Changing a nanobody against a FeoA family protein

The target, a FeoA family protein from Desulfovibrionaceae: MLLRRTLAGVASGETTFVVAVDAGFKARTRLESMGIIPGIEVDVLNNGSGPMIVSVGEGRIIVERGVAEKVLVA

The starting nanobody (VHH): QVQLQESGGGLVQAGGSLRLSCAASGSKFRFDIMGWYRQAPGKQRELVAVIFRGLEFAADSVKGRFTISRDNAKNTVYLQMDSLRPEDTAVYYCNAVGIGRTLPYYWGQGTQVTVSS

Computed backbone of the complex, before any changes:
Amino acid sequence: MLLRRTLAGVASGETTFVVAVDAGFKARTRLESMGIIPGIEVDVLNNGSGPMIVSVGEGRIIVERGVAEKVLVA
Amino acid sequence: QVQLQESGGGLVQAGGSLRLSCAASGSKFRFDIMGWYRQAPGKQRELVAVIFRGLEFAADSVKGRFTISRDNAKNTVYLQMDSLRPEDTAVYYCNAVGIGRTLPYYWGQGTQVTVSS
Repeated sequence: MLLRRTLAGVASGETTFVVAVDAGFKARTRLESMGIIPGIEVDVLNNGSGPMIVSVGEGRIIVERGVAEKVLVA
Repeated sequence: QVQLQESGGGLVQAGGSLRLSCAASGSKFRFDIMGWYRQAPGKQRELVAVIFRGLEFAADSVKGRFTISRDNAKNTVYLQMDSLRPEDTAVYYCNAVGIGRTLPYYWGQGTQVTVSS
């Protein structure tokens, strides 16, 4: 079975877990510095037509959709 | 405490195969996410493959050539590496991660894979 779900596909109000960040070094390093790392729980606060808003730990983060497409989730 | 021990690296000619193993010991906790990363000389560490409860992902650079698998009873993850190329030369690191807001996050010490042309 293939892991295909990305953060960009998680609906508003859903909680998911990051499995891996499949991105280049700069994007991955930026995501990791904001707490988006394998195993972390992410609450999706808003996933409409614009950037996503997610909650990680006690922080809220704005994630561009193109970047969210590189975050593998389960 | 928890220790990750990689094995199976070595020197191999291009086109050859290797199988890496990584066993997690010292923990009652079973890891939901296990994966392989690599770092080539002069380059940054990159994702190679990851497995979550039988769901697999492999990076584009190795897709179709490398296969990740795990044995939950042994708390061990494997990387089958076929059709090896010189650009696959790197130190390969095992990673094991628990799920949650407070998570254990463990790395192995790495195993060298060298692919000669």

The site spans the target's N-terminal M1 to L3, the F17 to V21 strand and neighbouring D22, the I37 to E41 stretch, L72 and A74, and helical F25 and R28. The binder's CDR2 covers the N-terminus, CDR3 lies along P38 to E41, and the framework meets the helix. Numbering is sequential along each chain, not an antibody scheme. All structures and outcomes here are computed from predicted interfaces, not measured.

Round 1. With G54E and L103T, predicted binding comes out stronger than for the starting design. In CDR2, G54 only grazes the target's M1, whereas E54 rests against it and forms a backbone-to-backbone hydrogen bond. In CDR3, the smaller T103 keeps the leucine's contact with target G39 but gives up I40. The firmer hold on the N-terminus is a plausible cause, though neither change is tested alone. Both carry forward into the running best.

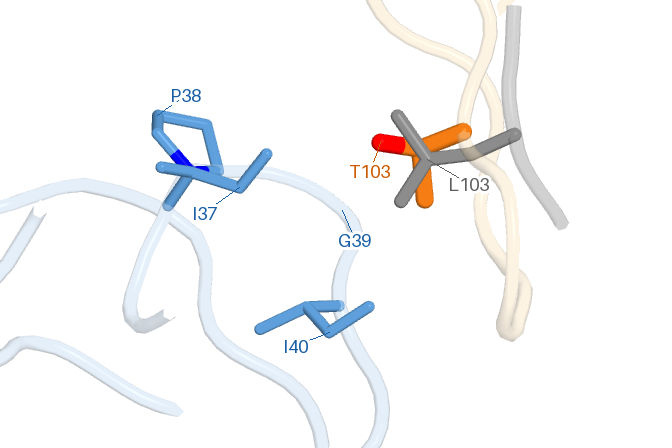
L103T beside target I37 to I40, with the old side chain gray, the new one orange and target residues blue. The close-ups each come from a single predicted structure, whose polar contacts are dashed; the text follows the consensus of the predictions, so the two can differ.

Round 2. If L55F and R101F are applied, predicted binding goes down sharply, and the model cannot place the binder reliably. In the running best, L55 lies against target M1 and L3, and R101 forms a salt bridge with target E41. Phenylalanine cannot replace that charge pairing and is bulkier than leucine, but the effects cannot be separated. Neither change stays.

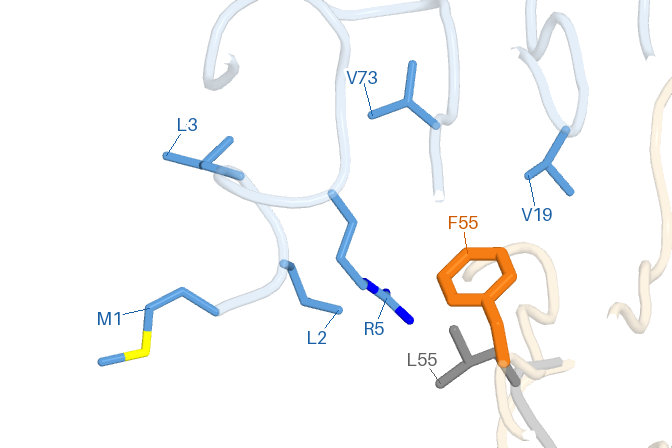
L55F near target M1, L2 and L3.

Round 3. Following E54G, E56T and F57K, the binder is expected to bind far more weakly, with no dependable docking. All three positions face the target's N-terminus: E54 and E56 bond to its backbone, and F57 sits against target L3, D22 and L72. Lysine might seem a partner for D22, but it probably serves the two leucines poorly. The set is dropped.

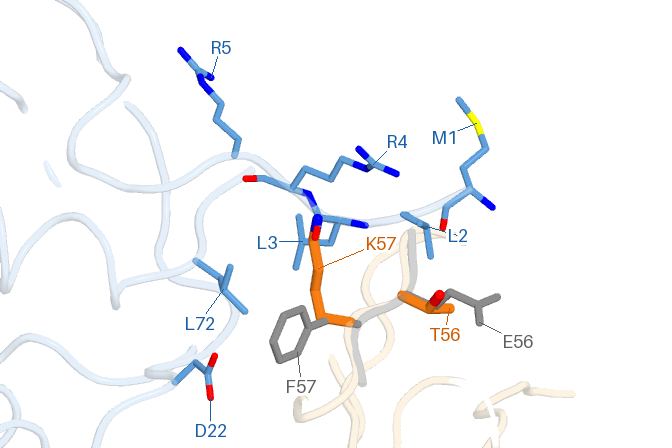
F57K and E56T laid onto the earlier design's pose, near target M1 to R5, D22 and L72.

Round 4. Against the target, G98K and I99V make for an essentially unchanged binder in the prediction. V99 touches target F17 just as I99 does, so a slightly smaller hydrophobic side chain seems adequate. G98 only brushes target G39, and K98 finds no lasting partner. The running best stands.

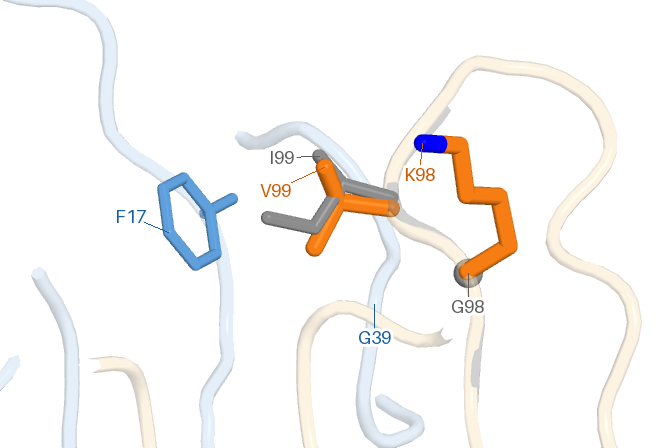
I99V and G98K with target F17 and G39.

Round 5. With F52I, F57R and I99Y, modelled binding comes out far weaker than for the running best, and no reliable complex forms. This alters F52, which covers target F17, V19 and A74, along with I99 beside F17. It also puts a charge where F57 meets the target's leucines. Disturbing so much hydrophobic contact at once may explain the loss, and none of it is kept.

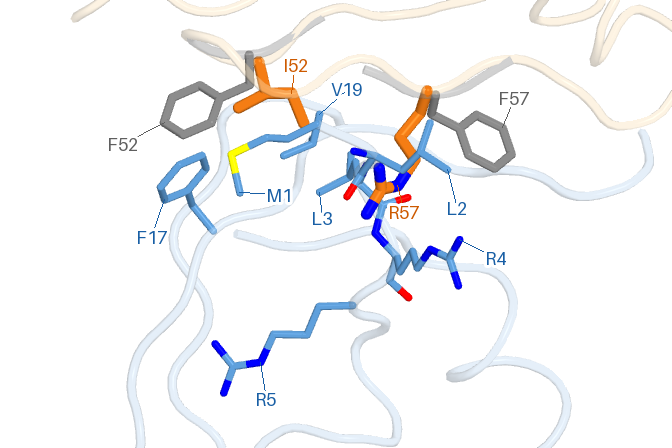
F57R and F52I laid onto the earlier design's pose, near target M1 to R5, F17 and V19.

Round 6. If I99K and G100D are applied, predicted binding goes down. I99's contact with target F17 disappears, as does the backbone hydrogen bond between G100 and target G39, and neither new residue makes steady contact. Lysine is probably a poor match for the ring, and aspartate may be repelled by the target's E41 or constrain the loop. Both are discarded.

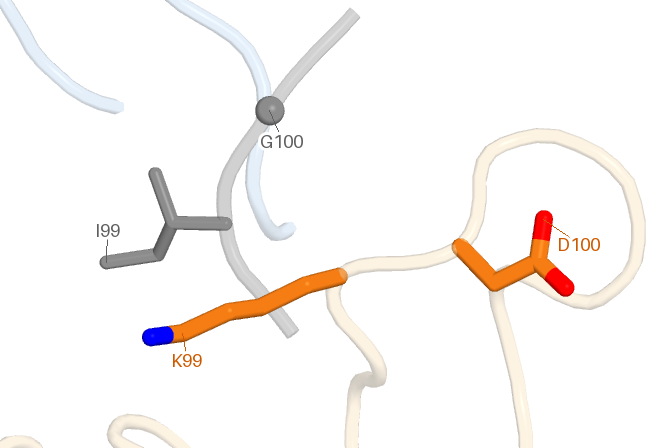
G100D and I99K, with the old binder laid onto the new pose and no target residue close enough to draw.

Round 7. Following E56D, F57M and G100T, the binder is predicted to bind far more weakly, and its position becomes uncertain. The first two changes look conservative, yet they shorten the residue that bonds to the backbone of target M1 and L3 and remove the ring next to L3 and L72. Threonine also adds a branched side chain where G100 meets target G39. Any of these could be responsible, and the running best stays.

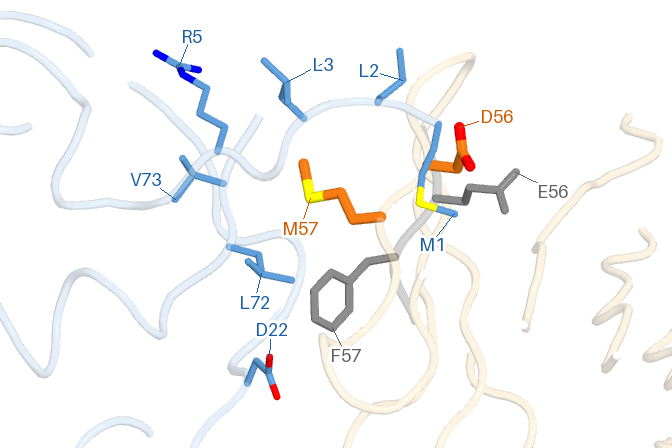
F57M and E56D near target M1 to L3, D22 and L72.

Round 8. Against the target, F29V, V97Y and Y105H make for a better predicted binder. V97 touches only target P38, while the longer Y97 lies over P38 and G39 and hydrogen-bonds to the backbone of V19. H105 keeps the tyrosine's contact with P38 and adds a bond to its backbone. Nearby, binder G100 gains a backbone bond with target E41, and T103 bonds to the backbone of P38. Position 29 in CDR1 has no steady contact either way, so the gain likely comes from CDR3. All three changes join the running best.

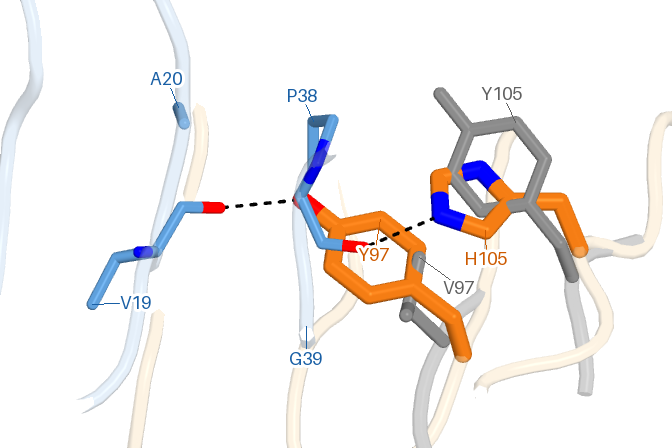
V97Y and Y105H with target V19, A20, P38 and G39.

Round 9. With Y97T and G100S, predicted binding comes out weaker than for the running best. T97 still touches target P38 but appears too short for G39 or the V19 backbone. S100 loses glycine's backbone bonds with target G39 and E41, and T103 loses its bond to P38. Y97 and G100 are retained.

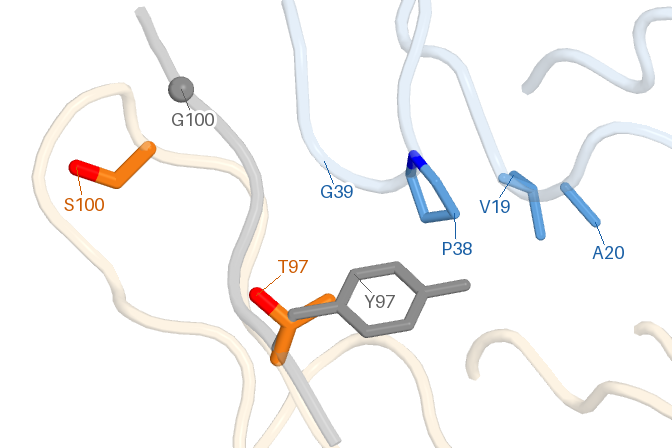
Y97T and G100S with target V19, A20, P38 and G39.

Round 10. If G100Q and T102I are applied, modelled binding goes down. Q100 merely skims target G39, without glycine's backbone bonds, and T103's bond to P38 goes again. T102 hardly reaches target I40 and I102 has no stable contact, so position 100 is the likelier cause. Neither change is kept.

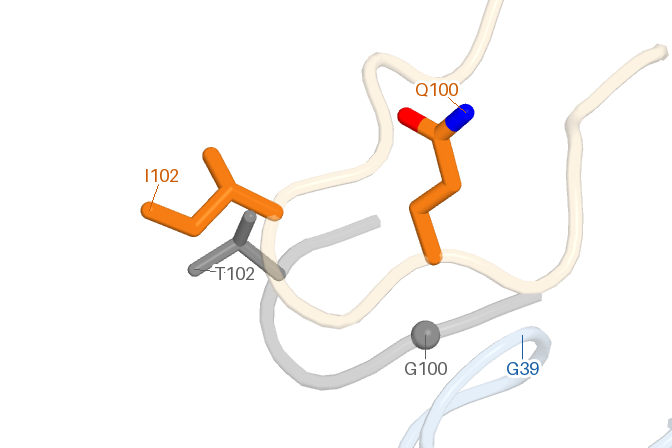
G100Q and T102I near target G39.

Round 11. Following F52Y and T102N, the binder is expected to bind about as strongly as before. In the running best F52 now rests only on target A74, and Y52 keeps that contact while also reaching F17. N102 makes no steady contact. The bonds from binder G100 to target E41 and from T103 to P38 vanish, suggesting that they are dispensable or that the F17 contact compensates. The running best is unchanged.

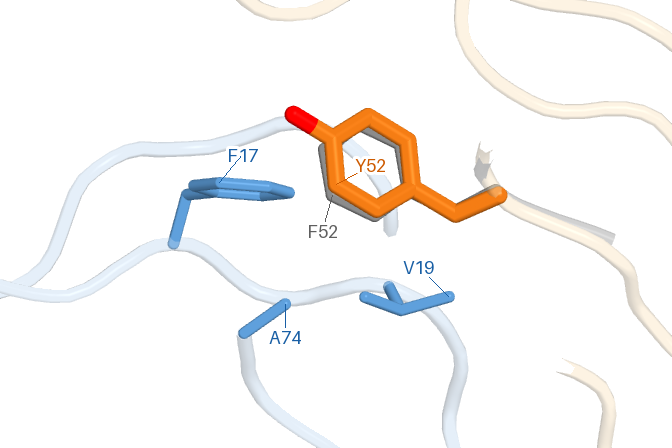
F52Y with target F17, V19 and A74.

Round 12. Against the target, G98F and G100Y make for a much worse predicted binder. F98, like glycine, scarcely meets target G39. Y100 keeps the backbone bond with G39 and leans on target F17 and E41, although the bond with E41 and T103's bond to P38 are lost. These contacts do not explain so large a drop; two rings replacing glycines may strain the loop. Both are dropped.

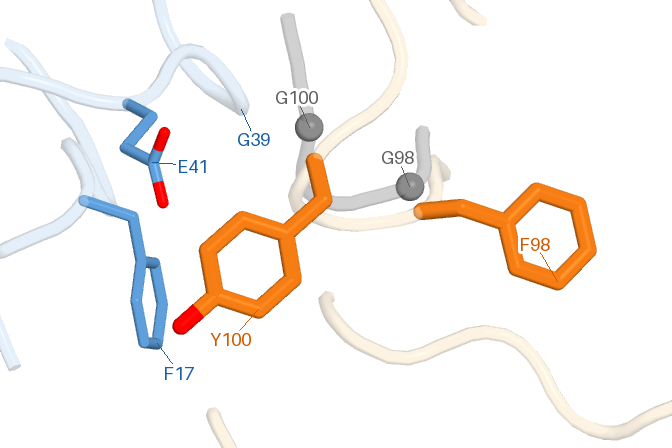
G100Y and G98F with target F17, G39 and E41.

Round 13. With L55F, G100F and R101H, predicted binding comes out far weaker than for the running best. F55 keeps leucine's contacts with target M1 and L3, and position 101, by now only in light contact, stays marginal. F100 still bonds to target G39 but touches E41 without bonding to it, while T103 loses both P38 and G39. That points toward a disturbed CDR3, and the set is discarded.

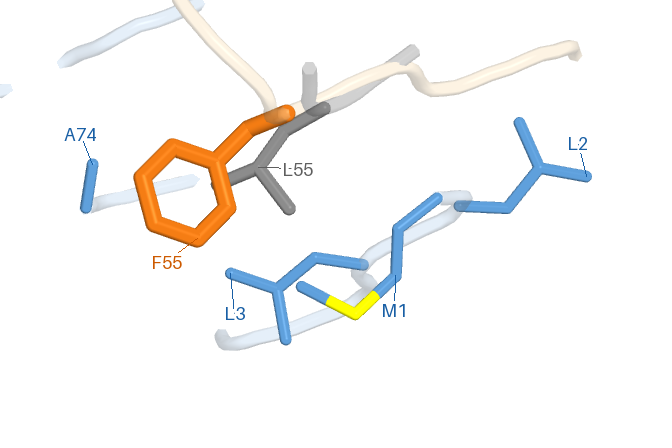
L55F with target M1, L2, L3 and A74.

Round 14. If E54P and H105Y are applied, predicted binding goes down steeply. P54 loses target M1 and only brushes L2, binder L55 comes away from M1 and L3, and E56 loses its bond with M1. Proline has no backbone NH and restricts the chain's shape, which probably upsets this part of CDR2. Y105 still touches target P38 but lacks histidine's hydrogen bond. Neither change stays.

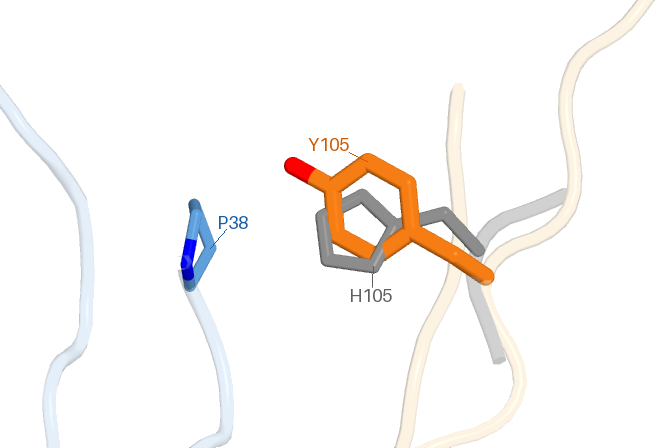
H105Y beside target P38.

Round 15. Following R101N and H105S, the binder is predicted to bind more weakly. N101, like the arginine, only grazes target I40 and E41. S105 seems too small to reach target P38, losing both the contact and the hydrogen bond. Binder T103 also lets go of P38 and G39, and G100 loses its bond with E41. The running best stands.

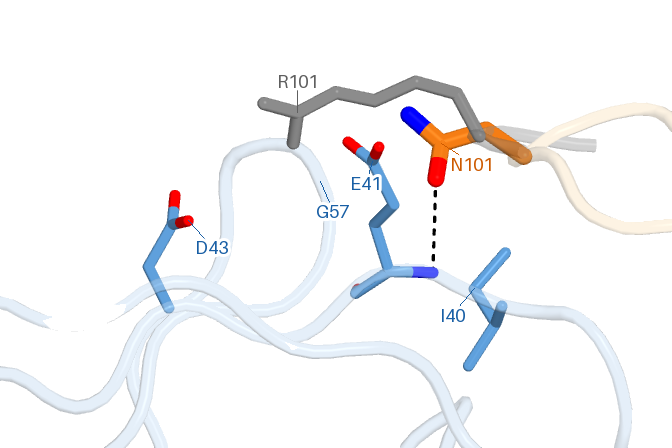
R101N near target I40, E41, D43 and G57.

Round 16. Against the target, I33K, R101L and T103R make for a far worse predicted binder, with no trustworthy placement. I33 in CDR1 sits against target V19, and T103 fits beside P38 and G39. Long, charged side chains probably suit neither spot, though R101L may also contribute. None is kept.

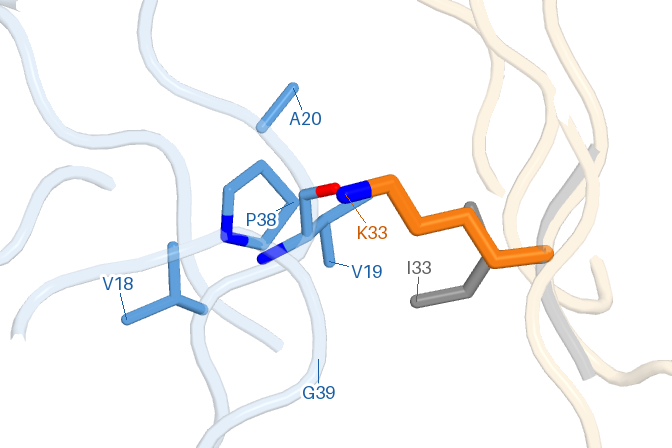
I33K laid onto the earlier design's pose, near target V18 to A20, P38 and G39.

The overall best is the round 8 design, carrying F29V, G54E, V97Y, L103T and Y105H. Its interface is confidently modelled, and it is predicted to bind far better than the start.

Its sequence: QVQLQESGGGLVQAGGSLRLSCAASGSKVRFDIMGWYRQAPGKQRELVAVIFRELEFAADSVKGRFTISRDNAKNTVYLQMDSLRPEDTAVYYCNAYGIGRTTPHYWGQGTQVTVSS

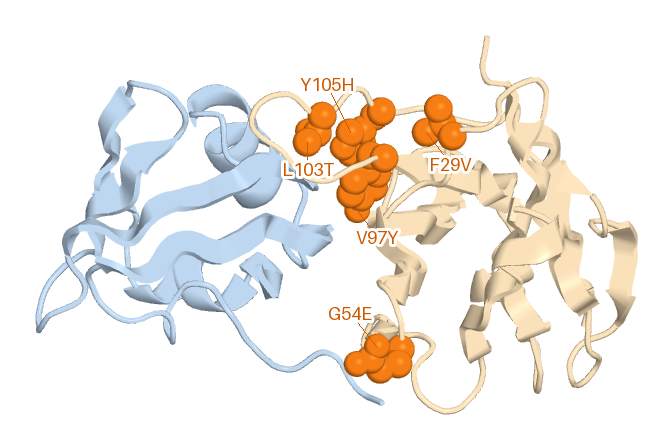
The final complex, with the target pale blue, the binder pale orange and the side chains that differ from the start as orange spheres.

So what does this target want? Every round combines changes, so single-position preferences are inferences. The predictions favor hydrogen bonds to the target's backbone, surrounded by hydrophobic contact. At its N-terminus, that means binder E54 and E56 bonding through their main chain, with L55 and aromatic F57 covering M1, L3 and L72. Around target F17, V19, A20 and A74, they favor binder I33 and V50, phenylalanine or tyrosine at 52, and isoleucine or valine at 99. Framework Q44, R45 and L47, never varied, meet target F25, R28 and D22.

Along target P38 to E41, the predictions favor binder Y97 and H105, rings that also hydrogen-bond, together with compact T103 and glycine at 100. They disfavor proline at 54, small residues at 97 or 105, and charges at hydrophobic positions 33, 57 and 99. Every variant that replaces F57 or G100 is predicted to bind more weakly, so both are best left in place.